# Reviewing an antibody Fv against a DUF7674 protein

A tyrosine set in a helix, with a proline and a leucine close by, marks this site on the DUF7674 domain-containing protein from Pirellulaceae. The starting Fv met that patch with its light chain, while its heavy chain gathered around a target serine.

Target sequence: MIDRAEMMQAIVSSCPAFAADYDAFVAEWKDESEIPYYLALGGFAQYVISLLETADRLRLQAAFEMIERLHIEGDKYVREAATTGILESLQNTSLHSQTKPDQFLEFLRPVSLRYWRKLEEFWEKGTIITDD

Starting Fv: VH: QVQLTESGPGLVAPSQSLSITCTVSGFSLTSYDVHWVRQPPGKGLEWLVVIHDNGNEDYNSALKSRLSISKDNSKSQVFLKMNSLQTDDTAMYYCARGKTLDYWGQGTTLTVSS VL: DIELTQSPATLSVTPGDSVSLSCRASQSSKEFLHWYQQKSHESPRLLIKYIKYRNSGIPSRFSGSGSGTDFTLSINSVETEDFGMYFCQQGRFNPLTFGGGTKLEIK

Here is the predicted structure of the unmutated complex.
């Protein structure tokens, strides 16, 4: 299982073009015993949005395969972080300049797509997001 | 070196509009969000609106029908407009920087009174 | 809207005492919980960001902790300049919301 201590390294290993941004983030937080994981996941979400902006389909596919793996192989913390840290950020229209969240639909794998839809329902109706 | 300064009308009659300006220095409006937050006398803080570095805007939904925000990046200015003022809009109005509100202006007082 | 409930409303202490201020959120704010100090006639000042990280220039006697819905600001050995209001703020959900505050005052 992927736990919170392994989560970010697993992301960087699958998405090596994110490594420079992640390394800069880690250096900023080098004096702390634990990085703020949801802030780091926000950085990954911005990286994924940038791939959409440049139409980098191969890296988009790798990113969403990694997100799917976090939903399948992650512990409870990591599964929730994939949903409320990554997918929620990708749906945030304020992070998009010339792109829209719906453009990610073609890249979402089956488990991540279910959580993506649960997030949409949460924003519309206030429905609580439950783990499958 | 980072500084935000609010300027506004001070006193406004009910039903009229507020226009206030946040002038910033020491950072670029293309690199940081700017928020508006108000504080009624002797009370807590209420978030109003943000304009993001990319120009996108997010509003407190309870006030959205009365608020608009804009900015001029070249003048380092952020503008807040609030319509249909009532006496309970009386407050100190602050602008603040970033996702964590790490720098605040000194505030400008708005009094809504006939 | 996410309600942030701060307790106690007032905390009376002698300089040198160590104190804890509570903030409880009606829904999880994840790591998006920040603490501000506001002294009389001053603007708020960011103390702690993302639950536990001190802002630049904040003394080490301030610390934050918690997770999910329950958060704490701790002040070890309160100094005379620490008296004033303390607010928590959540940044996860629109509208961004602040707690009602805790007044730290001299006994």
């Amino acid at each position: 299982m992927i736990d919170r201590a392994e989560m970010m390294q697993a992301i960087v290993s699958s998405c090596p073009a994110f490594a420079a941004d992640y390394d800069a983030f880690v250096a900023e937080w080098k004096d702390e015993s634990e990085i703020p994981y949801y802030l780091a996941l926000g950085g990954f979400a911005q990286y994924v949005i940038s791939l959409l902006e440049t139409a980098d389909r191969l890296r988009l596919q790798a990113a969403f395969e990694m997100i799917e793996r976090l939903h399948i192989e992650g512990d409870k913390y990591v599964r929730e972080a994939a949903t409320t840290g990554i997918l929620e950020s990708l749906q945030n229209t304020s992070l998009h300049s010339q792109t829209k969240p719906d453009q990610f639909l073609e890249f979402l794998r089956p488990v991540s797509l279910r959580y993506w839809r649960k997030l949409e329902e949460f924003w519309e109706k206030g429905t609580i997001i439950t783990d499958d | 070196q980072v500084q935000l300064t609010e300027s506004g009308p001070g006193l406004v009659a009910p039903s009229q509009s507020l226009s206030i300006t946040c002038t910033v220095s020491g950072f670029s409006l293309t690199s940081y969000d700017v928020h508006w937050v108000r504080q009624p006398p002797g009370k807590g803080l209420e978030w109003l609106v943000v304009i993001h570095d990319n120009g996108n805007e997010d509003y407190n939904s309870a006030l959205k029908s009365r608020l608009s925000i804009s900015k001029d990046n070249s003048k380092s200015q952020v503008f807040l407009k609030m319509n249909s003022l009532q006496t309970d809009d009386t407050a100190m109005y602050y602008c603040a920087r970033g996702k964590t509100l790490d720098y605040w202006g000194q505030g400008t007082t708005l009094t809504v009174s006939s | 809207d996410i309600e942030l409930t701060q307790s106690p409303a007032t905390l009376s202490v002698t300089p040198g005492d160590s104190v804890s201020l509570s903030c409880r959120a009606s829904q999880s704010s994840k790591e998006f919980l920040h603490w501000y100090q506001q002294k009389s006639h001053e603007s708020p000042r960011l103390l702690i960001k993302y639950i536990k990280y001190r802002n630049s220039g904040i003394p080490s006697r301030f610390s934050g902790s918690g997770s999910g819905t329950d958060f704490t600001l701790s002040i070890n050995s309160v100094e005379t300049e620490d008296f004033g209001m303390y607010f928590c703020q959540q940044g996860r959900f629109n509208p961004l919301t602040f707690g009602g505050g805790t007044k730290l005052e001299i006994k």

Every structure and binding change described here came from computation, and none was observed experimentally. Numbering is sequential along each chain, not an antibody scheme. Residues marked heavy or light belong to the binder, and the parent sequence means the best design going into a step.

## 1. Light K30F

Light K30F, in CDR-L1, gave a predicted loss. Light Lys30 had rested against target Tyr38 and Thr84 and formed a salt bridge with Glu80. The variant could not be placed reliably, so either the missing charge or the bulky ring may have been responsible.

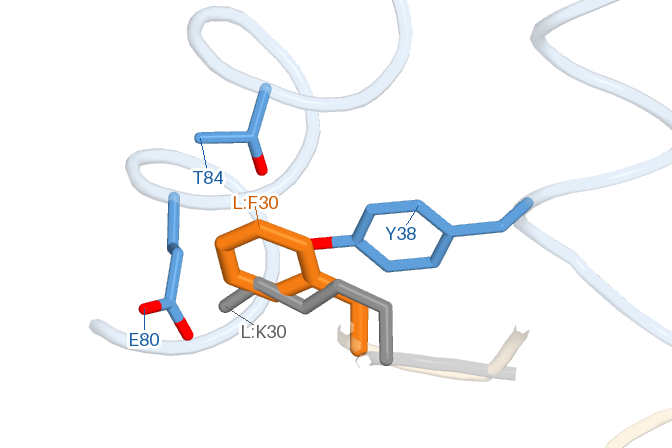
Light K30F is shown with the old side chain in gray, the new one in orange, and target Tyr38, Glu80 and Thr84 in blue. Only one of the repeated predictions is pictured each time, with dashes for its possible hydrogen bonds; the description keeps to bonds found in a majority of the models.

## 2. Light Y50N, R92P and F93L

Together, light Y50N, R92P and F93L sharply reduced predicted binding. In the parent sequence, light Tyr50 touched target Leu39, light Arg92 paired with target Glu88, and light Phe93 lay against target Phe122. Two rings and a charge disappeared at once, and without a dependable complex their effects could not be separated.

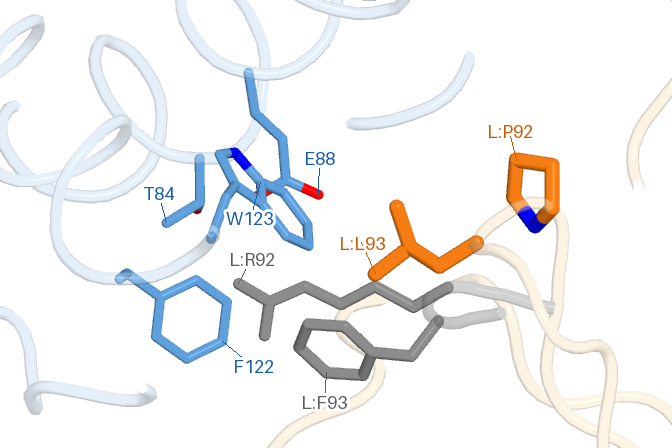
Light F93L and R92P are overlaid on the parent's pose beside target Thr84, Glu88, Phe122 and Trp123.

## 3. Heavy N56G

Heavy N56G, in CDR-H2, was predicted to be deleterious. The asparagine had hydrogen-bonded to the backbone of target Thr93, Ser94 and His96. Glycine has no side chain to offer such bonds and may also have loosened the loop, although the variant's placement was uncertain.

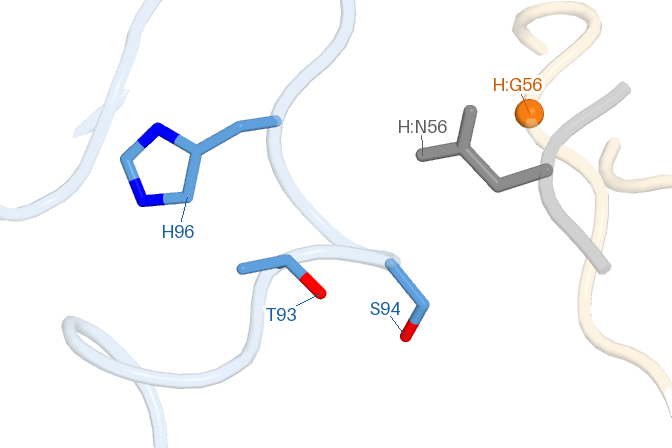
Heavy N56G appears with target Thr93, Ser94 and His96.

## 4. Heavy D53K, K99E and L101M

Heavy D53K, K99E and L101M produced a predicted gain, and all three entered the parent sequence. None of these positions had made steady contact before, and afterward only heavy Glu99, in CDR-H3, grazed target Leu39. Elsewhere, light Tyr50 gained contact with target Trp29. The effect may have been indirect, but the contacts singled out no substitution.

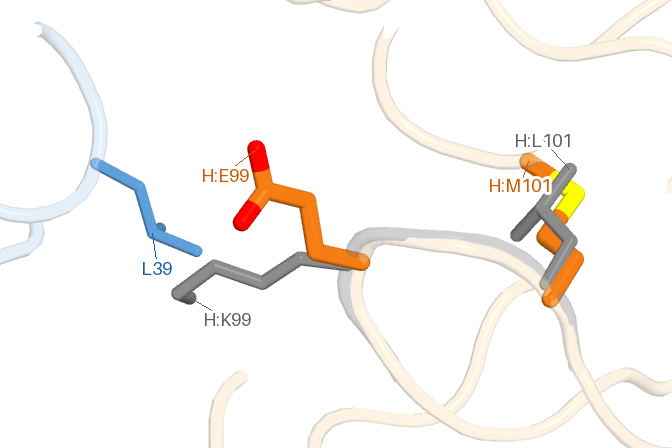
Heavy K99E and L101M are drawn with target Leu39.

## 5. Light E31I

With light E31I, predicted binding improved, and the substitution was kept. In CDR-L1, light Glu31 had lain along target Pro36, Tyr37 and Tyr38, hydrogen-bonding to the backbone of both tyrosines. Isoleucine instead packed against target Tyr38 and Leu39. Light Lys30 also picked up contact with target Thr84, while light Phe32 lost its contact with target Tyr38. Covering this nonpolar patch was plausibly worth more than hydrogen bonds that required partly burying a charge.

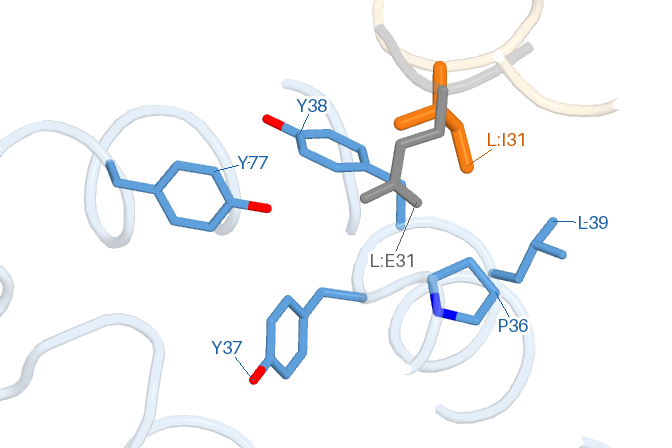
Light E31I is shown among target Pro36, Tyr37, Tyr38, Leu39 and Tyr77.

## 6. Light Y50I

Light Y50I, in CDR-L2, caused a large predicted loss. Isoleucine kept the tyrosine's contacts with target Trp29 and Leu39 and added Pro36, but the Fv shifted. Although new contacts formed elsewhere, heavy His52 came off target Ser94, and heavy Asn54 and Asn56 lost hydrogen bonds to the backbone of target Ser94 and Thr93, respectively. The tyrosine may therefore have helped to seat both chains.

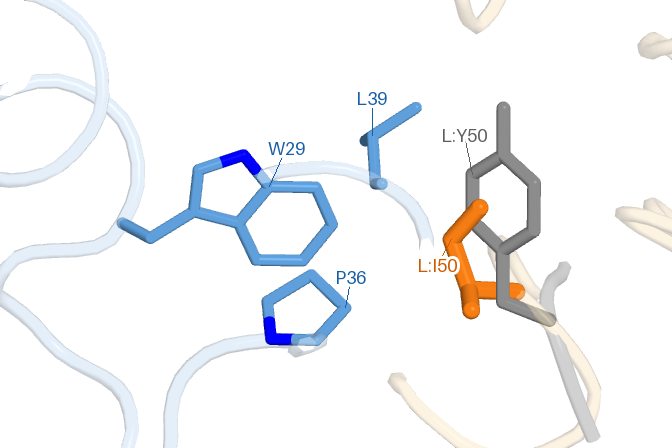
Light Y50I appears beside target Trp29, Pro36 and Leu39.

## 7. Heavy E57K and M101F, light I31E

Combining heavy E57K and M101F with light I31E was predicted to be strongly deleterious. Neither heavy position had held steady contact, and now only heavy Lys57 brushed target Ser94. Light Glu31 recovered its backbone hydrogen bonds but gave up target Leu39, and light Phe93 lost contact with target Trp123. Step 5 suggested that the reversion contributed, though the heavy substitutions may have deepened the loss.

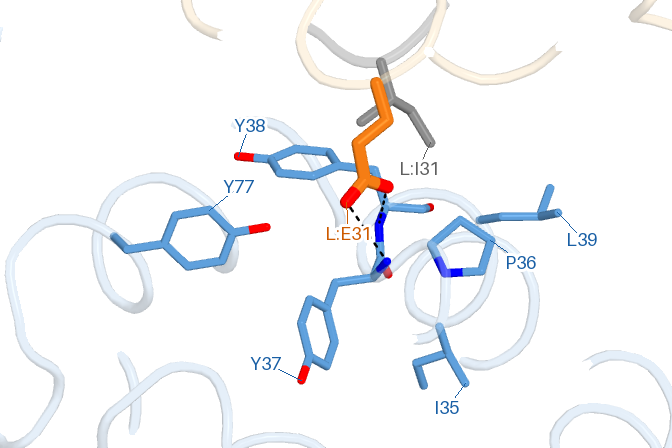
Light I31E is drawn with target Ile35, Pro36, Tyr37, Tyr38, Leu39 and Tyr77.

## 8. Light Y50T

After light Y50T, predicted binding was greatly reduced. No reliable pose emerged, but threonine was probably too short to span target Trp29 and Leu39 as the tyrosine ring had.

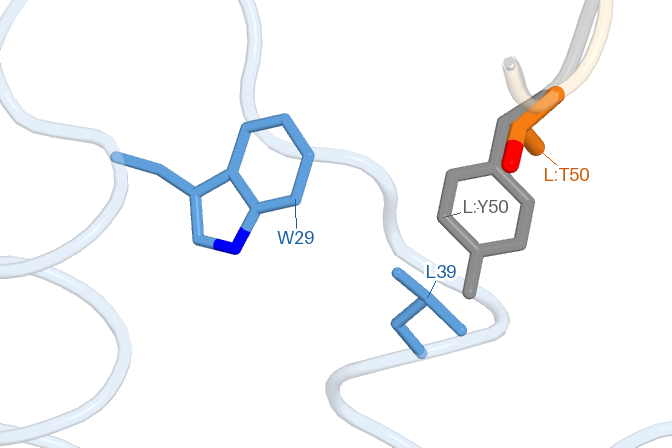
Light Y50T is superimposed on the parent's pose near target Trp29 and Leu39.

## 9. Heavy N56L, light F32W and Y50H

Heavy N56L with light F32W and Y50H led to a large predicted loss. Leucine removed the amide that had faced the target backbone around Ser94. Tryptophan enlarged a residue that had only skimmed target Leu39, and histidine offered target Trp29 and Leu39 a smaller, more polar ring. The complex was too uncertain to show which mattered.

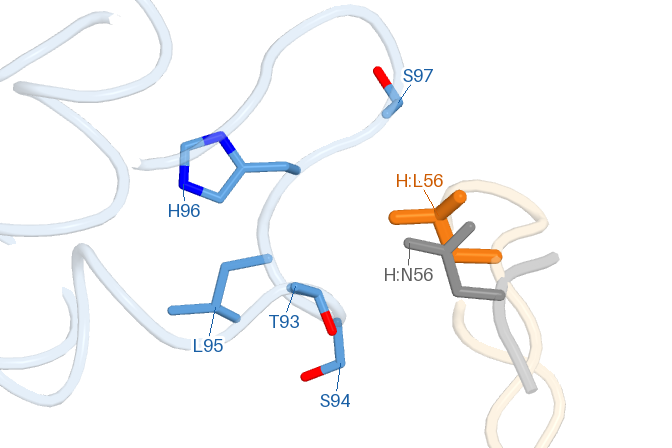
Heavy N56L appears with target Thr93, Ser94, Leu95, His96 and Ser97.

## 10. Heavy H52S, light K52H and Y53R

Heavy H52S plus light K52H and Y53R was predicted to be highly deleterious. Heavy His52 had leaned on target Ser94, and light Lys52 had formed a salt bridge with target Glu34. Light Tyr53 had covered target Trp29, Glu32 and Pro36 while hydrogen-bonding to the Glu34 backbone. Disturbing any of these could have mattered, and the variant had no convincing placement.

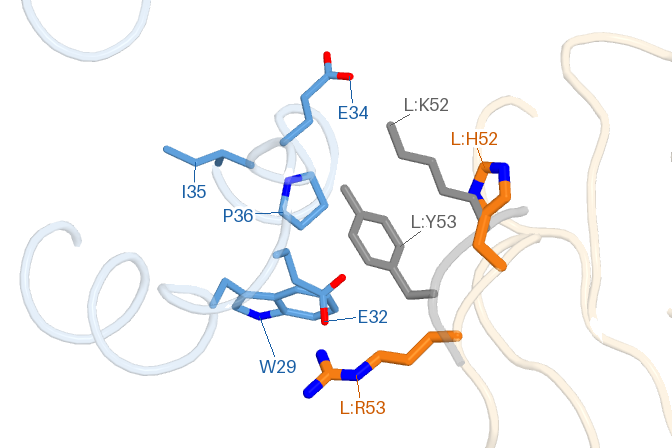
Light Y53R and K52H are shown with target Trp29, Glu32, Glu34, Ile35 and Pro36.

## 11. Light R92Y

Light R92Y, in CDR-L3, brought a large predicted loss on its own. The new contacts were unresolved, but a neutral tyrosine cannot replace the arginine's salt bridge to target Glu88, which was the likely cost.

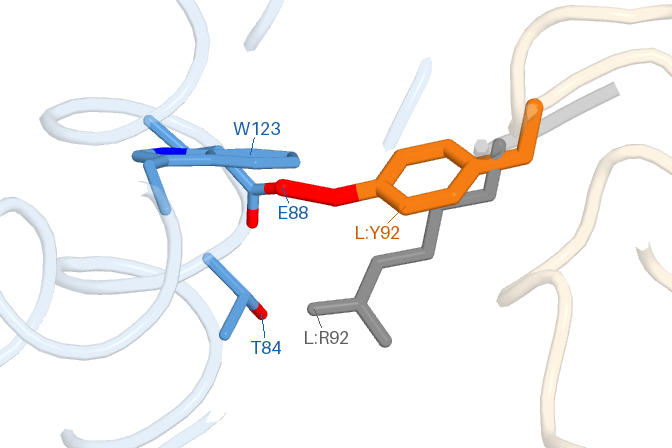
Light R92Y is drawn beside target Thr84, Glu88 and Trp123.

## 12. Heavy H52Y, light K30T and Y53M

With heavy H52Y and light K30T and Y53M, predicted binding was severely reduced. These substitutions enlarged the ring beside target Ser94, removed the charge paired with target Glu80, and replaced the ring against target Trp29 and Pro36 with a flexible chain. No trustworthy pose was available to distinguish their effects.

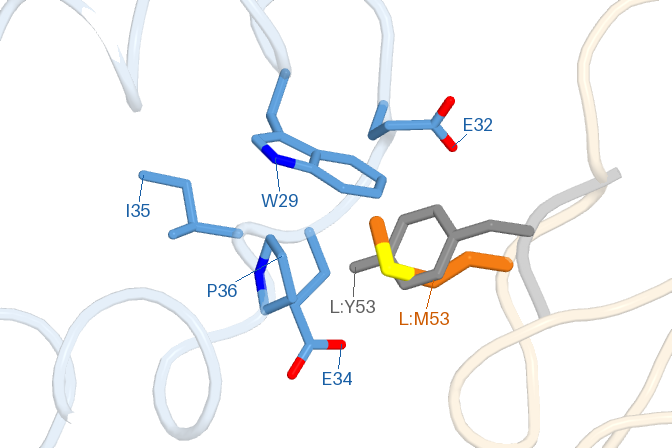
Light Y53M appears among target Trp29, Glu32, Glu34, Ile35 and Pro36.

## 13. Light R92I

Light R92I was predicted to be strongly deleterious. Target Glu88 again lost its charged partner, and the complex was again poorly defined. An aliphatic replacement thus fared like an aromatic one, suggesting that this position needed arginine's charge, its reach, or both.

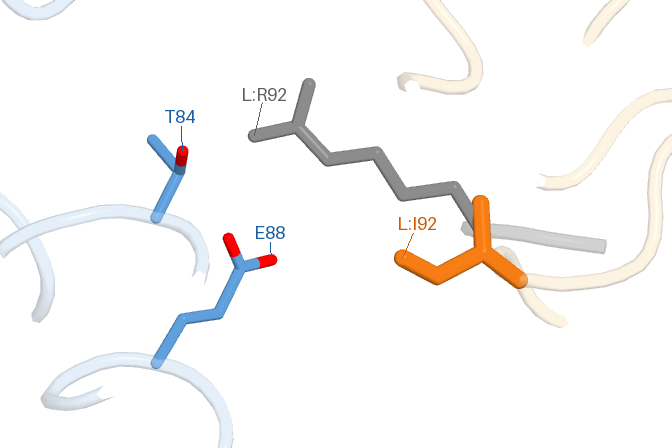
Light R92I is shown next to target Thr84 and Glu88.

## 14. Light K30I

Light K30I was predicted to be beneficial and joined the parent sequence. Isoleucine preserved the packing against target Tyr38 and Thr84 without the salt bridge to Glu80. That charge pair was evidently dispensable here, so the result of step 1, although from an earlier parent, more likely reflected phenylalanine's size or shape.

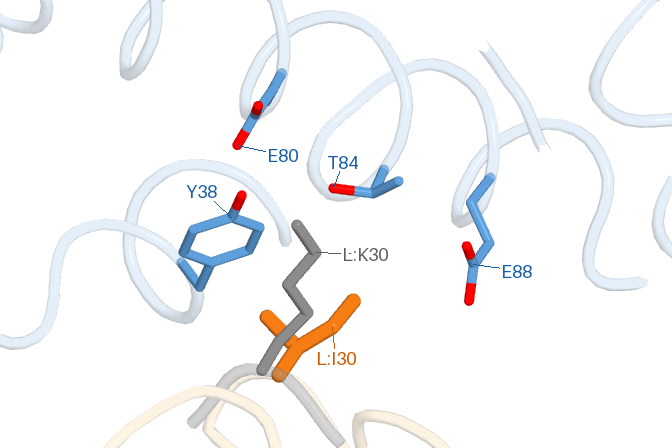
Light K30I is drawn with target Tyr38, Glu80, Thr84 and Glu88.

## 15. Light I30Q

Light I30Q resulted in a predicted loss. Glutamine still touched target Tyr38 and Thr84 and even added a hydrogen bond to the threonine. That bond may not have repaid the cost of stripping water from an amide where a nonpolar side chain had fitted.

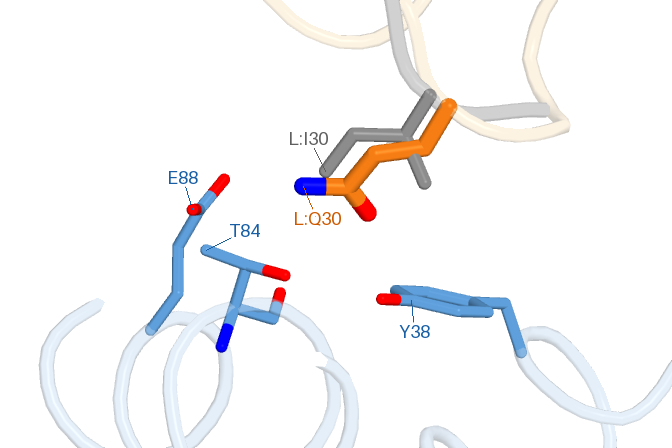
Light I30Q appears beside target Tyr38, Thr84 and Glu88.

## The resulting design and the target's preferences

The best design came from step 14 and carried heavy D53K, K99E and L101M with light K30I and E31I. It showed a large predicted gain over the start, and its interface was modelled with confidence.

Final Fv: VH: QVQLTESGPGLVAPSQSLSITCTVSGFSLTSYDVHWVRQPPGKGLEWLVVIHKNGNEDYNSALKSRLSISKDNSKSQVFLKMNSLQTDDTAMYYCARGETMDYWGQGTTLTVSS VL: DIELTQSPATLSVTPGDSVSLSCRASQSSIIFLHWYQQKSHESPRLLIKYIKYRNSGIPSRFSGSGSGTDFTLSINSVETEDFGMYFCQQGRFNPLTFGGGTKLEIK

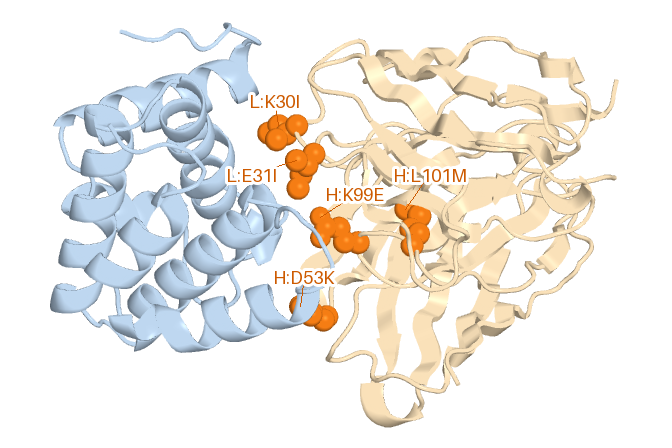
The whole complex shows the target in pale blue and the binder in pale orange, with side chains changed from the start as orange spheres.

The predictions favored branched, nonpolar side chains at light positions 30 and 31, covering target Tyr38, Leu39 and Thr84. They also favored light Tyr50 against target Leu39, light Arg92 opposite target Glu88, and the amide of heavy Asn56 along the backbone of target Ser94 and His96.

Other contacts persisted but were never tested singly: heavy His52 and Asn54 at target Ser94, light Lys52 at target Glu34, light Tyr53 over target Trp29 and Pro36, and light Phe93 against target Phe122 and Trp123.

The predictions disfavored smaller residues at light 50, uncharged ones at light 92, glycine at heavy 56, and phenylalanine at light 30. Around target Tyr38, they preferred well-fitted nonpolar packing to an extra hydrogen bond or salt bridge.